Engineer: The target is an HTH LytTR-type domain-containing protein from Bacteroidota.

Target sequence: MKPVETGDQPVEYIFAGGMSFRYLNMLLNEELTIMRRKDTGSGEIPDAGKRILVRKGREFMVIRYEDVAYFFIENGVSYLIDAKSHCKYIMAQPLRNIELTVNSKYFFRVTKKYLVNINAVVKFRPMKKGKLEVQLSPDPKEAVVISQLKAGTFKRWLMEN

Starting binder sequence: DEEDEEDEGPGGYDSAEYRKLSPAQKTRVDLLYFDTSLYLYAALADPDSPGARLARALIKIVEAELKKYQ

A model of the two together, with the target as the first chain:
Amino acid sequence: MKPVETGDQPVEYIFAGGMSFRYLNMLLNEELTIMRRKDTGSGEIPDAGKRILVRKGREFMVIRYEDVAYFFIENGVSYLIDAKSHCKYIMAQPLRNIELTVNSKYFFRVTKKYLVNINAVVKFRPMKKGKLEVQLSPDPKEAVVISQLKAGTFKRWLMEN
Amino acid sequence: DEEDEEDEGPGGYDSAEYRKLSPAQKTRVDLLYFDTSLYLYAALADPDSPGARLARALIKIVEAELKKYQ
């Protein structure tokens, strides 16, 4: 069992049993997943009907997966961006966990920083060394460049879905 | 853009971008995630449940801690 790093009483309470914030967040997100399934009633709903509860400040929004333009990482934090409002919301999960949750028919991991809805892909163009530059809607703050290794899979994904 | 084995560790927090953060910045990210998850849990749970009450109390602690990283 690891000692508590800060020594403050509230932090000691949180770390009772030697758990980090990362581990606690992971456990809490498992519980949130269970609660969301009960909230839908029927259990298994196609991705087109699935929804995410997100937070901005003290406000909550329900966003359908089909209305997410893309998930992305900025300064170590995972976000989603709403295709309609262009608002950015924190995803309290790493991008890999989000990728495992979403339907790969509609979402593709274009880079280690971007997990993109097919509907957000506007166009792509070839670049040097077999890479592709992808234009997304809404525009990201940086260029999104698909590696040579993923370029073929990306094109097939677009054509087949 | 190149992919390698450094992408994810336990729980998926070990992205290259997260790994480059200072210890203080990593703690800020972890707290920000926990704060967000606590808010979502409190919104979905029965407001009178012990879990919801605990979540609200933890939010106060976490947000006080987050102020240290502004």
């Amino acid at each position: 069992m690891k000692p508590v790093e800060t020594g403050d009483q509230p932090v000691e309470y949180i770390f009772a049993g030697g758990m980090s914030f990362r581990y606690l967040n992971m456990l809490l997100n498992e519980e949130l997943t269970i609660m969301r399934r009960k909230d839908t009633g029927s259990g298994e709903i196609p991705d087109a009907g699935k929804r995410i509860l997100v937070r901005k400040g003290r406000e909550f929004m329900v966003i359908r997966y089909e209305d997410v333009a893309y998930f992305f990482i900025e300064n170590g934090v995972s976000y989603l961006i709403d295709a309609k409002s262009h608002c950015k919301y924190i995803m309290a999960q790493p991008l890999r966990n989000i990728e495992l949750t979403v339907n790969s028919k509609y979402f593709f991991r274009v880079t280690k920083k971007y997990l993109v809805n097919i509907n957000a892909v506007v166009k792509f163009r070839p670049m040097k060394k077999g890479k592709l530059e992808v234009q997304l809607s809404p525009d990201p703050k940086e260029a999104v460049v698909i590696s040579q290794l993923k370029a073929g899979t990306f094109k097939r994904w677009l054509m087949e879905n | 853009d190149e992919e390698d084995e450094e992408d994810e560790g336990p729980g998926g927090y070990d992205s290259a971008e997260y790994r480059k953060l200072s210890p203080a910045q990593k703690t800020r990210v972890d707290l920000l995630y926990f704060d967000t998850s606590l808010y979502l849990y409190a919104a979905l749970a029965d407001p009178d449940s012990p879990g919801a009450r605990l979540a609200r109390a933890l939010i106060k602690i976490v947000e006080a801690e987050l102020k240290k990283y502004q």

Analyst: All structures and binding outcomes here are computed predictions, not measurements.

Engineer: The first replacement in the binder is Leu31 to Ile. The leucine, in helix 1, rests on target Phe21. What happens?

Analyst: The design ranks worse, so the starting sequence remains the template, the best design so far. No reliable bound arrangement emerges. Isoleucine branches next to the backbone, which may suit this helical site less well.

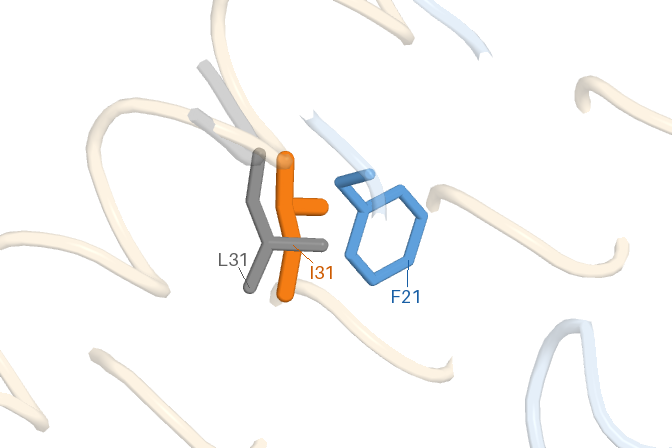
Binder Leu31 to Ile beside target Phe21, with the old side chain gray, the new one orange and target residues blue. In every panel, a dashed line is a polar contact in that particular model; only those that persist from model to model count as bonds in the text.

Engineer: What about Thr36 to Glu with Leu38 to Met? In helix 1, the threonine contacts target Ile90 and Ala92, and the leucine target Leu28.

Analyst: The pair comes out behind in the prediction, with its placement uncertain. A charge against nonpolar side chains could be costly, but either replacement may be responsible.

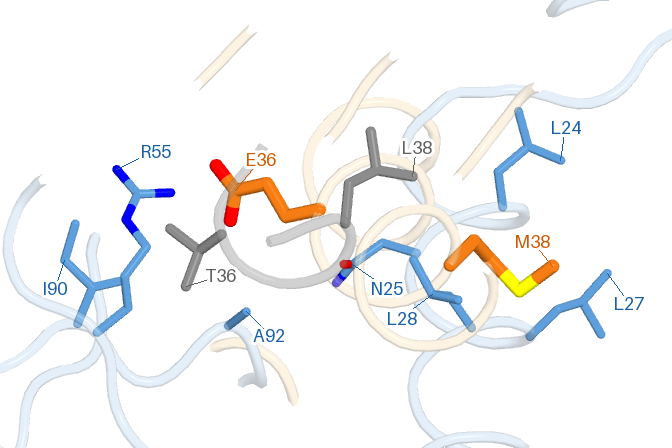
Thr36 to Glu and Leu38 to Met, overlaid on the template's pose, with target Leu28, Ile90 and Ala92.

Engineer: Next is Gly12 to Phe, at a loop position that just grazes target Pro94.

Analyst: It ranks about the same and is not kept. The ring reaches target Met26, Ala92, Gln93 and Pro94, while binder Glu17 loses its hold on target Asn75 and Gly76. The gains and losses may cancel.

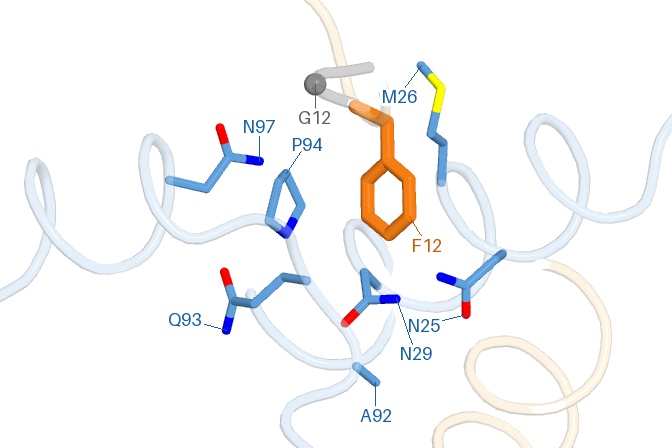
Gly12 to Phe with target Met26, Ala92, Gln93 and Pro94.

Engineer: And Glu17 to Leu with Phe34 to Trp? The loop glutamate lies along target Ile73 through Gly76, hydrogen-bonding to the Asn75 backbone. The phenylalanine, in helix 1, meets target Phe21, Leu24, Asn25 and Leu28.

Analyst: This is expected to be a weaker binder, and it has no dependable pose. Losing a polar contact or crowding in a larger ring could each explain that.

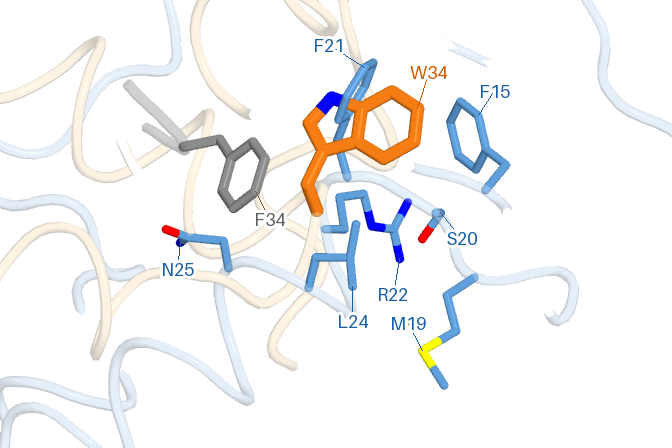
Phe34 to Trp, overlaid on the template's pose, with target Phe21, Leu24 and Asn25.

Engineer: How does Asp14 to Asn fare? This loop aspartate only brushes target Arg22.

Analyst: It ranks better and becomes the template. The asparagine sits against target Ile73 and Pro94, and hydrogen-bonds to target Ser78 and the backbones of Gly76 and Leu95. A neutral amide can both donate and accept hydrogen bonds, which probably suits this site and outweighs the loss of binder Glu8's salt bridge to target Arg109.

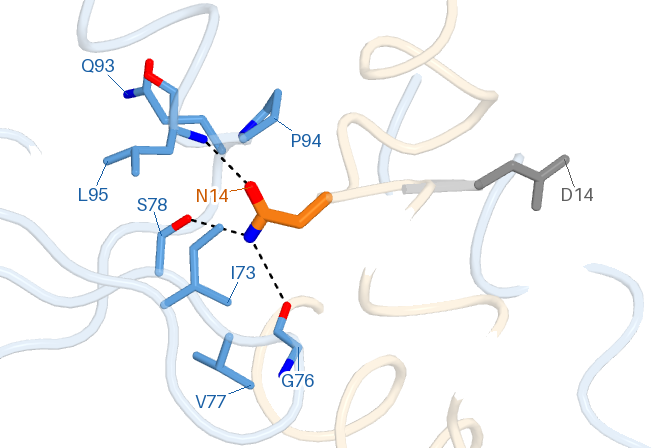
Asp14 to Asn, with the earlier binder overlaid on the new pose, near target Gly76, Ser78 and Leu95.

Engineer: Then Asn14 to Ser, putting a smaller polar group among those same contacts?

Analyst: That is predicted to be harmful, so asparagine stays. Serine touches only target Ile73 and makes none of those hydrogen bonds. It is probably too short to bridge the same partners.

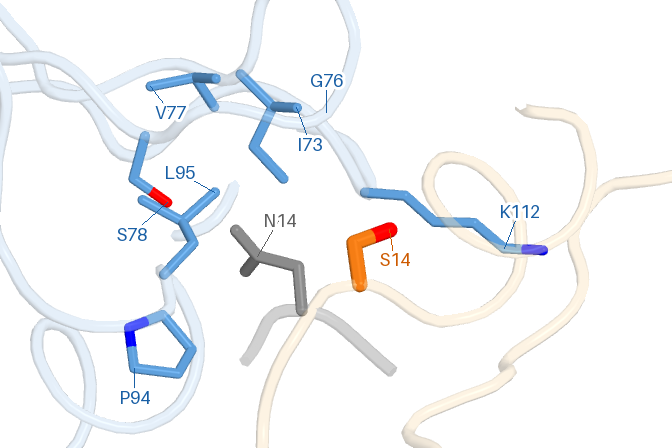
Asn14 to Ser with target Ile73, Gly76, Ser78 and Leu95.

Engineer: Now Phe34 to Asp with Leu44 to Tyr, both in helix 1. The phenylalanine currently contacts target Leu24, Asn25 and Leu28, and the leucine target Met35 and Leu53.

Analyst: The design ranks far worse and cannot be placed with confidence. Burying a carboxylate among leucines is a plausible cause, though the bulkier tyrosine could also contribute.

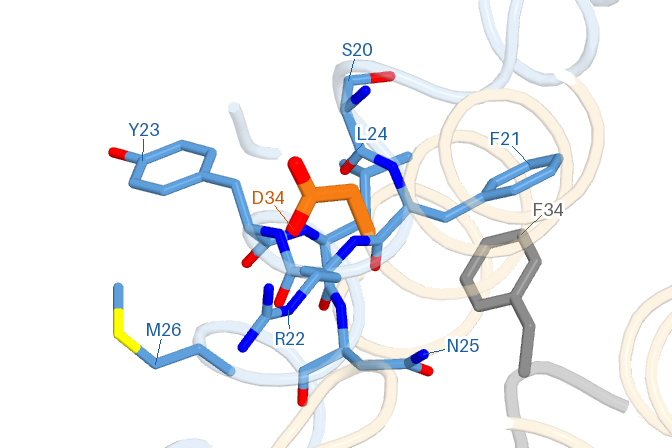
Phe34 to Asp, overlaid on the template's pose, with target Phe21, Leu24 and Asn25.

Engineer: What does Thr36 to Ile do on its own, where the threonine meets target Ile90 and Ala92?

Analyst: It comes out far behind in the prediction, without a trustworthy complex. Isoleucine matches the nonpolar neighbors, so size or the missing hydroxyl may be the problem. A tight space would also fit the earlier glutamate result.

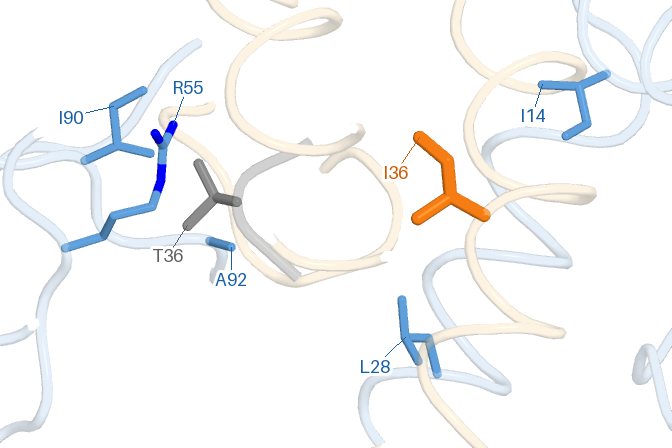
Thr36 to Ile, overlaid on the template's pose, with target Ile90 and Ala92.

Engineer: Consider Asp1 to Gln with Leu58 to Phe. The terminal aspartate has no lasting target contact, while the leucine, in helix 2, touches target Ile14.

Analyst: The pair is predicted to be harmless but no real gain, and the template stands. The new ring rests on target Phe15 instead, apparently trading one hydrophobic contact for another.

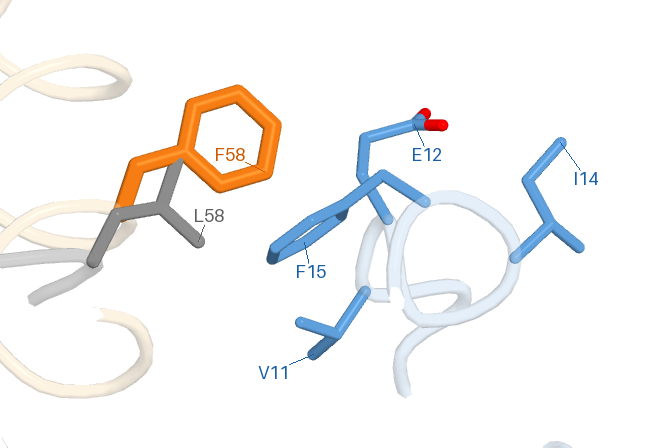
Leu58 to Phe with target Ile14 and Phe15.

Engineer: What about Lys20 to Gly with Phe34 to Leu? The loop lysine sits near target Lys112, and the phenylalanine against target Leu24, Asn25 and Leu28.

Analyst: This is expected to be a stronger binder, and both replacements carry forward. The glycine has no persistent contact. The leucine meets target Phe21, Leu24 and Asn25, keeping the hydrogen bond from its backbone to that asparagine. Less repulsion between positive charges, an easier hydrophobic fit, or both may account for the gain.

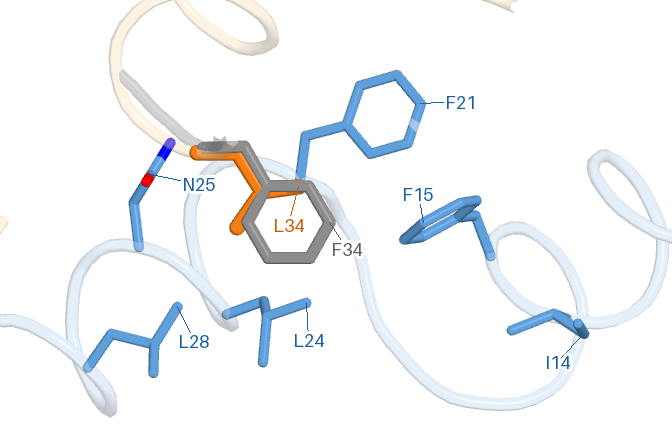
Phe34 to Leu with target Phe21, Leu24, Asn25 and Leu28.

Engineer: Next is Asp30 to Leu in helix 1. The aspartate lies against target Phe21 and Arg22, and its backbone hydrogen-bonds to target Asn25.

Analyst: It ranks worse. The leucine finds no stable contact with the target. A negative side chain is probably a better partner for the nearby arginine.

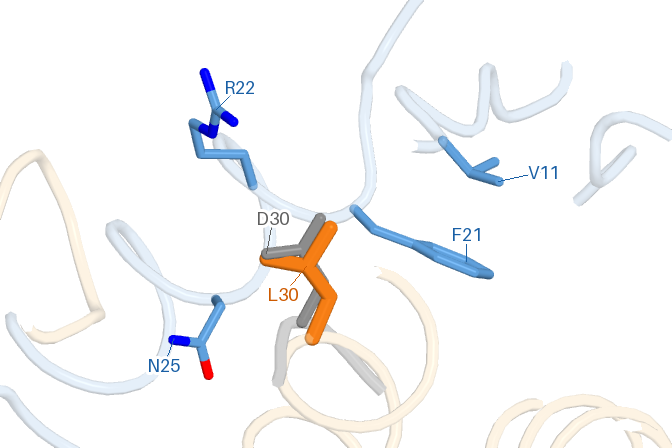
Asp30 to Leu with target Phe21, Arg22 and Asn25.

Engineer: And Glu8 to Leu with Glu17 to Asp, both in the loop? The first glutamate skims target Arg96, while the second touches target Ile73 and forms a salt bridge with target Lys113.

Analyst: Together they come out ahead in the prediction and enter the template. The leucine makes no regular contact. The aspartate keeps both of its predecessor's interactions and adds a hydrogen bond to the target's Gly76 backbone. The shorter acid may fit more neatly, but its effect cannot be separated from the leucine's.

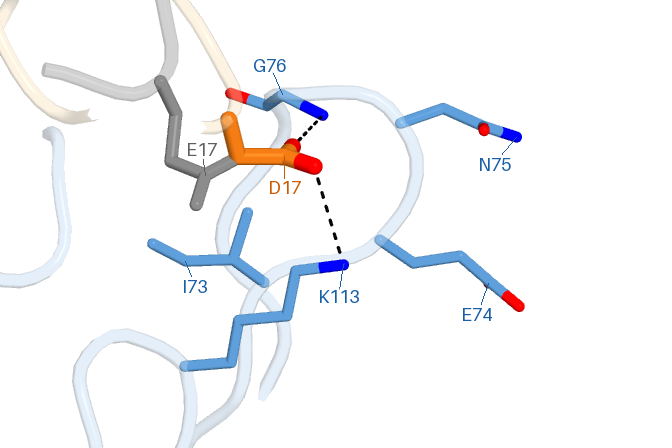
Glu17 to Asp with target Ile73, Gly76 and Lys113.

Engineer: How about Leu34 to Phe with Lys68 to Arg? The leucine contacts target Phe21, Leu24 and Asn25, and the lysine, in helix 2, has no steady target partner.

Analyst: The design ranks far worse. The ring adds target Phe15 and Leu28 to those contacts, and the arginine stays unengaged. Loop contacts rearrange, with binder Tyr18 losing a hydrogen bond to target Arg22. Both comparisons of leucine with phenylalanine here point toward leucine, although each includes a second replacement.

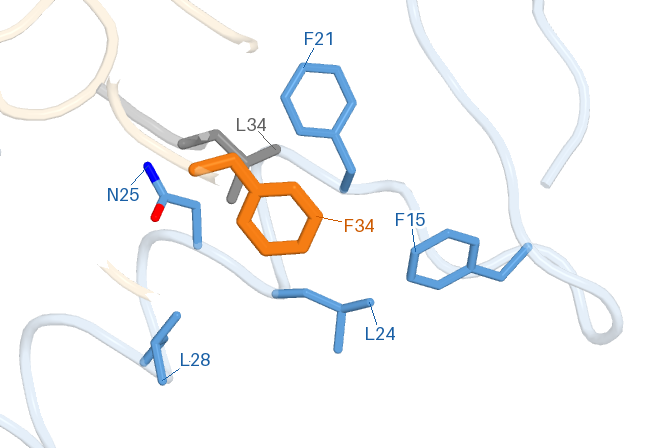
Leu34 to Phe with target Phe15, Phe21, Leu24 and Leu28.

Engineer: Now Lys26 to Ile, where the helix 1 lysine makes only glancing contact with target Arg22.

Analyst: It is predicted to be helpful and joins the template. Isoleucine hardly touches the arginine either, so direct contacts do not explain this, though removing a positive charge nearby may help. Binder Tyr13 and Tyr41 gain contacts with target Met26 and Leu32, respectively, while binder Asp17 loses its salt bridge and hydrogen bond.

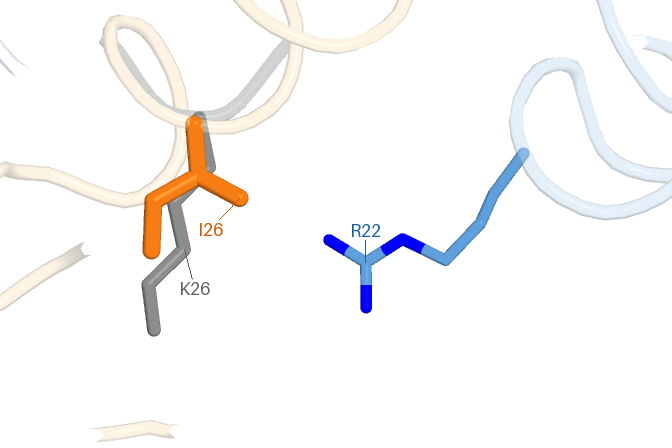
Lys26 to Ile beside target Arg22.

Engineer: What follows from Leu44 to Ile? The leucine now leans on target Leu53.

Analyst: The prediction comes out about level, and leucine stays. Isoleucine touches target Met35 as well as Leu53, but binder Leu40 loses target Leu32. A similarly sized aliphatic side chain seems acceptable here.

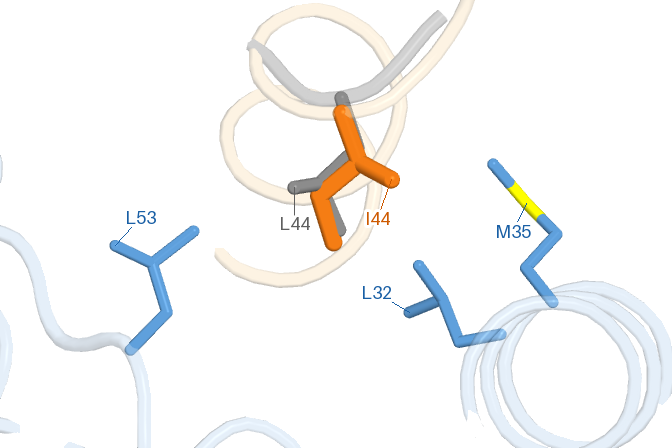
Leu44 to Ile with target Leu32, Met35 and Leu53.

Engineer: And Glu2 to Arg with Leu44 to Phe? The loop glutamate lightly touches target Lys112, and the leucine still meets target Leu53.

Analyst: This is expected to be a much weaker binder, with no reliable placement. The arginine might repel the target lysine, or the ring might be too bulky, as tyrosine may be at the same position.

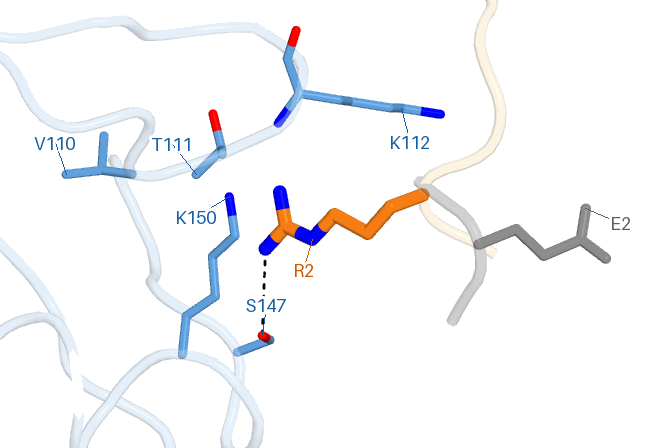
Glu2 to Arg with target Lys112, Ser147 and Lys150.

Engineer: Take Glu5 to Trp with Asp17 to Ile. In the loop, the glutamate's backbone hydrogen-bonds to target Lys112, and the aspartate contacts target Ile73.

Analyst: The pair is predicted to be very harmful. The binder shifts, with the tryptophan on target Lys112 and Lys113 and the isoleucine over at target Arg55 and Ala92. Binder Thr36 loses target Ile90. The new hydrophobic groups may draw the loop into a less favorable arrangement, but neither can be singled out.

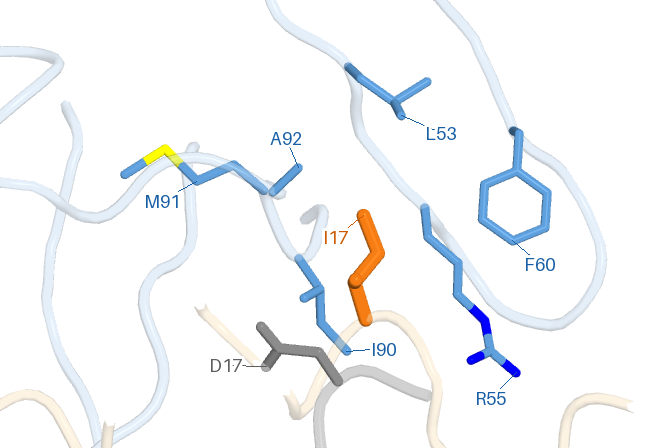
Asp17 to Ile, with the earlier binder overlaid on the new pose, near target Arg55 and Ala92.

Engineer: What about Tyr33 to Arg in helix 1? The tyrosine nestles against target Val77, Ser78 and Met91 through Pro94, hydrogen-bonding to Ser78 and the backbones of Gly76 and Ser78.

Analyst: It ranks worse. Arginine retains target Ala92, Pro94 and the Gly76 hydrogen bond, but gives up the rest. A flexible, charged chain probably fills this site less well than a flat ring tipped with a hydroxyl.

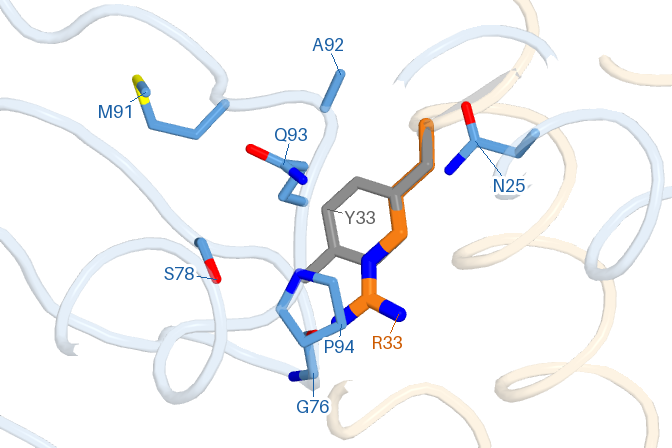
Tyr33 to Arg with target Gly76, Ser78, Ala92 and Pro94.

Engineer: And Ala16 to Gln with Ala45 to Trp? These loop alanines scarcely reach target Lys112 and Met35, respectively.

Analyst: The design comes out behind in the prediction and is dropped. Both larger side chains now settle against those partners, so the contacts offer no clear explanation.

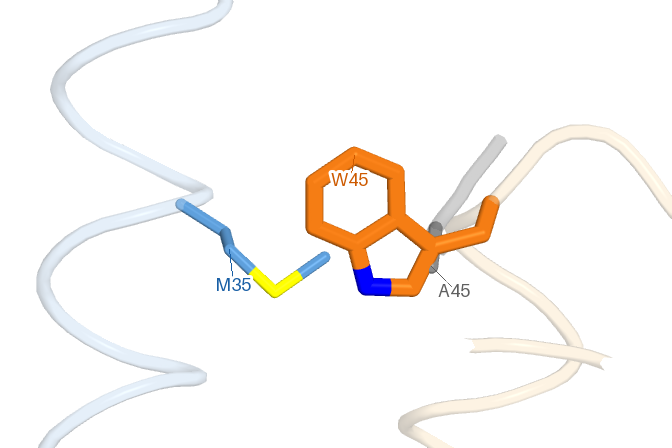
Ala45 to Trp beside target Met35.

Engineer: Which design is best overall?

Analyst: The template carrying Glu8 to Leu, Asp14 to Asn, Glu17 to Asp, Lys20 to Gly, Lys26 to Ile and Phe34 to Leu. It ranks far better than the start, and its interface is confidently predicted.

Final binder sequence: DEEDEEDLGPGGYNSADYRGLSPAQITRVDLLYLDTSLYLYAALADPDSPGARLARALIKIVEAELKKYQ

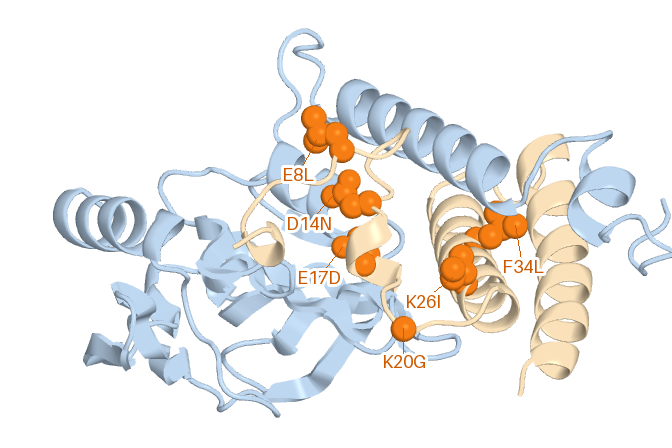
The final complex, with the target pale blue, the binder pale orange and side chains that differ from the start as orange spheres.

Engineer: So what does this target want from a binder?

Analyst: The predictions favor an interface carried by helix 1. They prefer tyrosine at binder position 33 for packing and hydrogen bonding around target Ser78, a small threonine at 36 against target Ile90 and Ala92, and aspartate at 30, which ends up in a salt bridge with target Arg22. Near target Phe21 they favor leucine at 31 and probably at 34, while 44 accepts leucine or isoleucine.

Binder Asp35 pairs with target Arg55, and binder Ser37 hydrogen-bonds to target Asn25 and Asn29. Binder Tyr39, Leu40 and Tyr41 cover a hydrophobic surface including target Leu28, Leu32, Leu53 and Phe60. No replacement tests those positions.

In the binder's loop, the predictions favor asparagine at 14, although its early contacts do not persist in the final model, and probably an acid at 17. They tend to disfavor positive charges near target Arg22 and Lys112, acids against nonpolar patches, and aromatic rings at binder positions 34 and 44, though much of that evidence comes from paired replacements. They give little reason to enlarge a side chain merely to add contacts.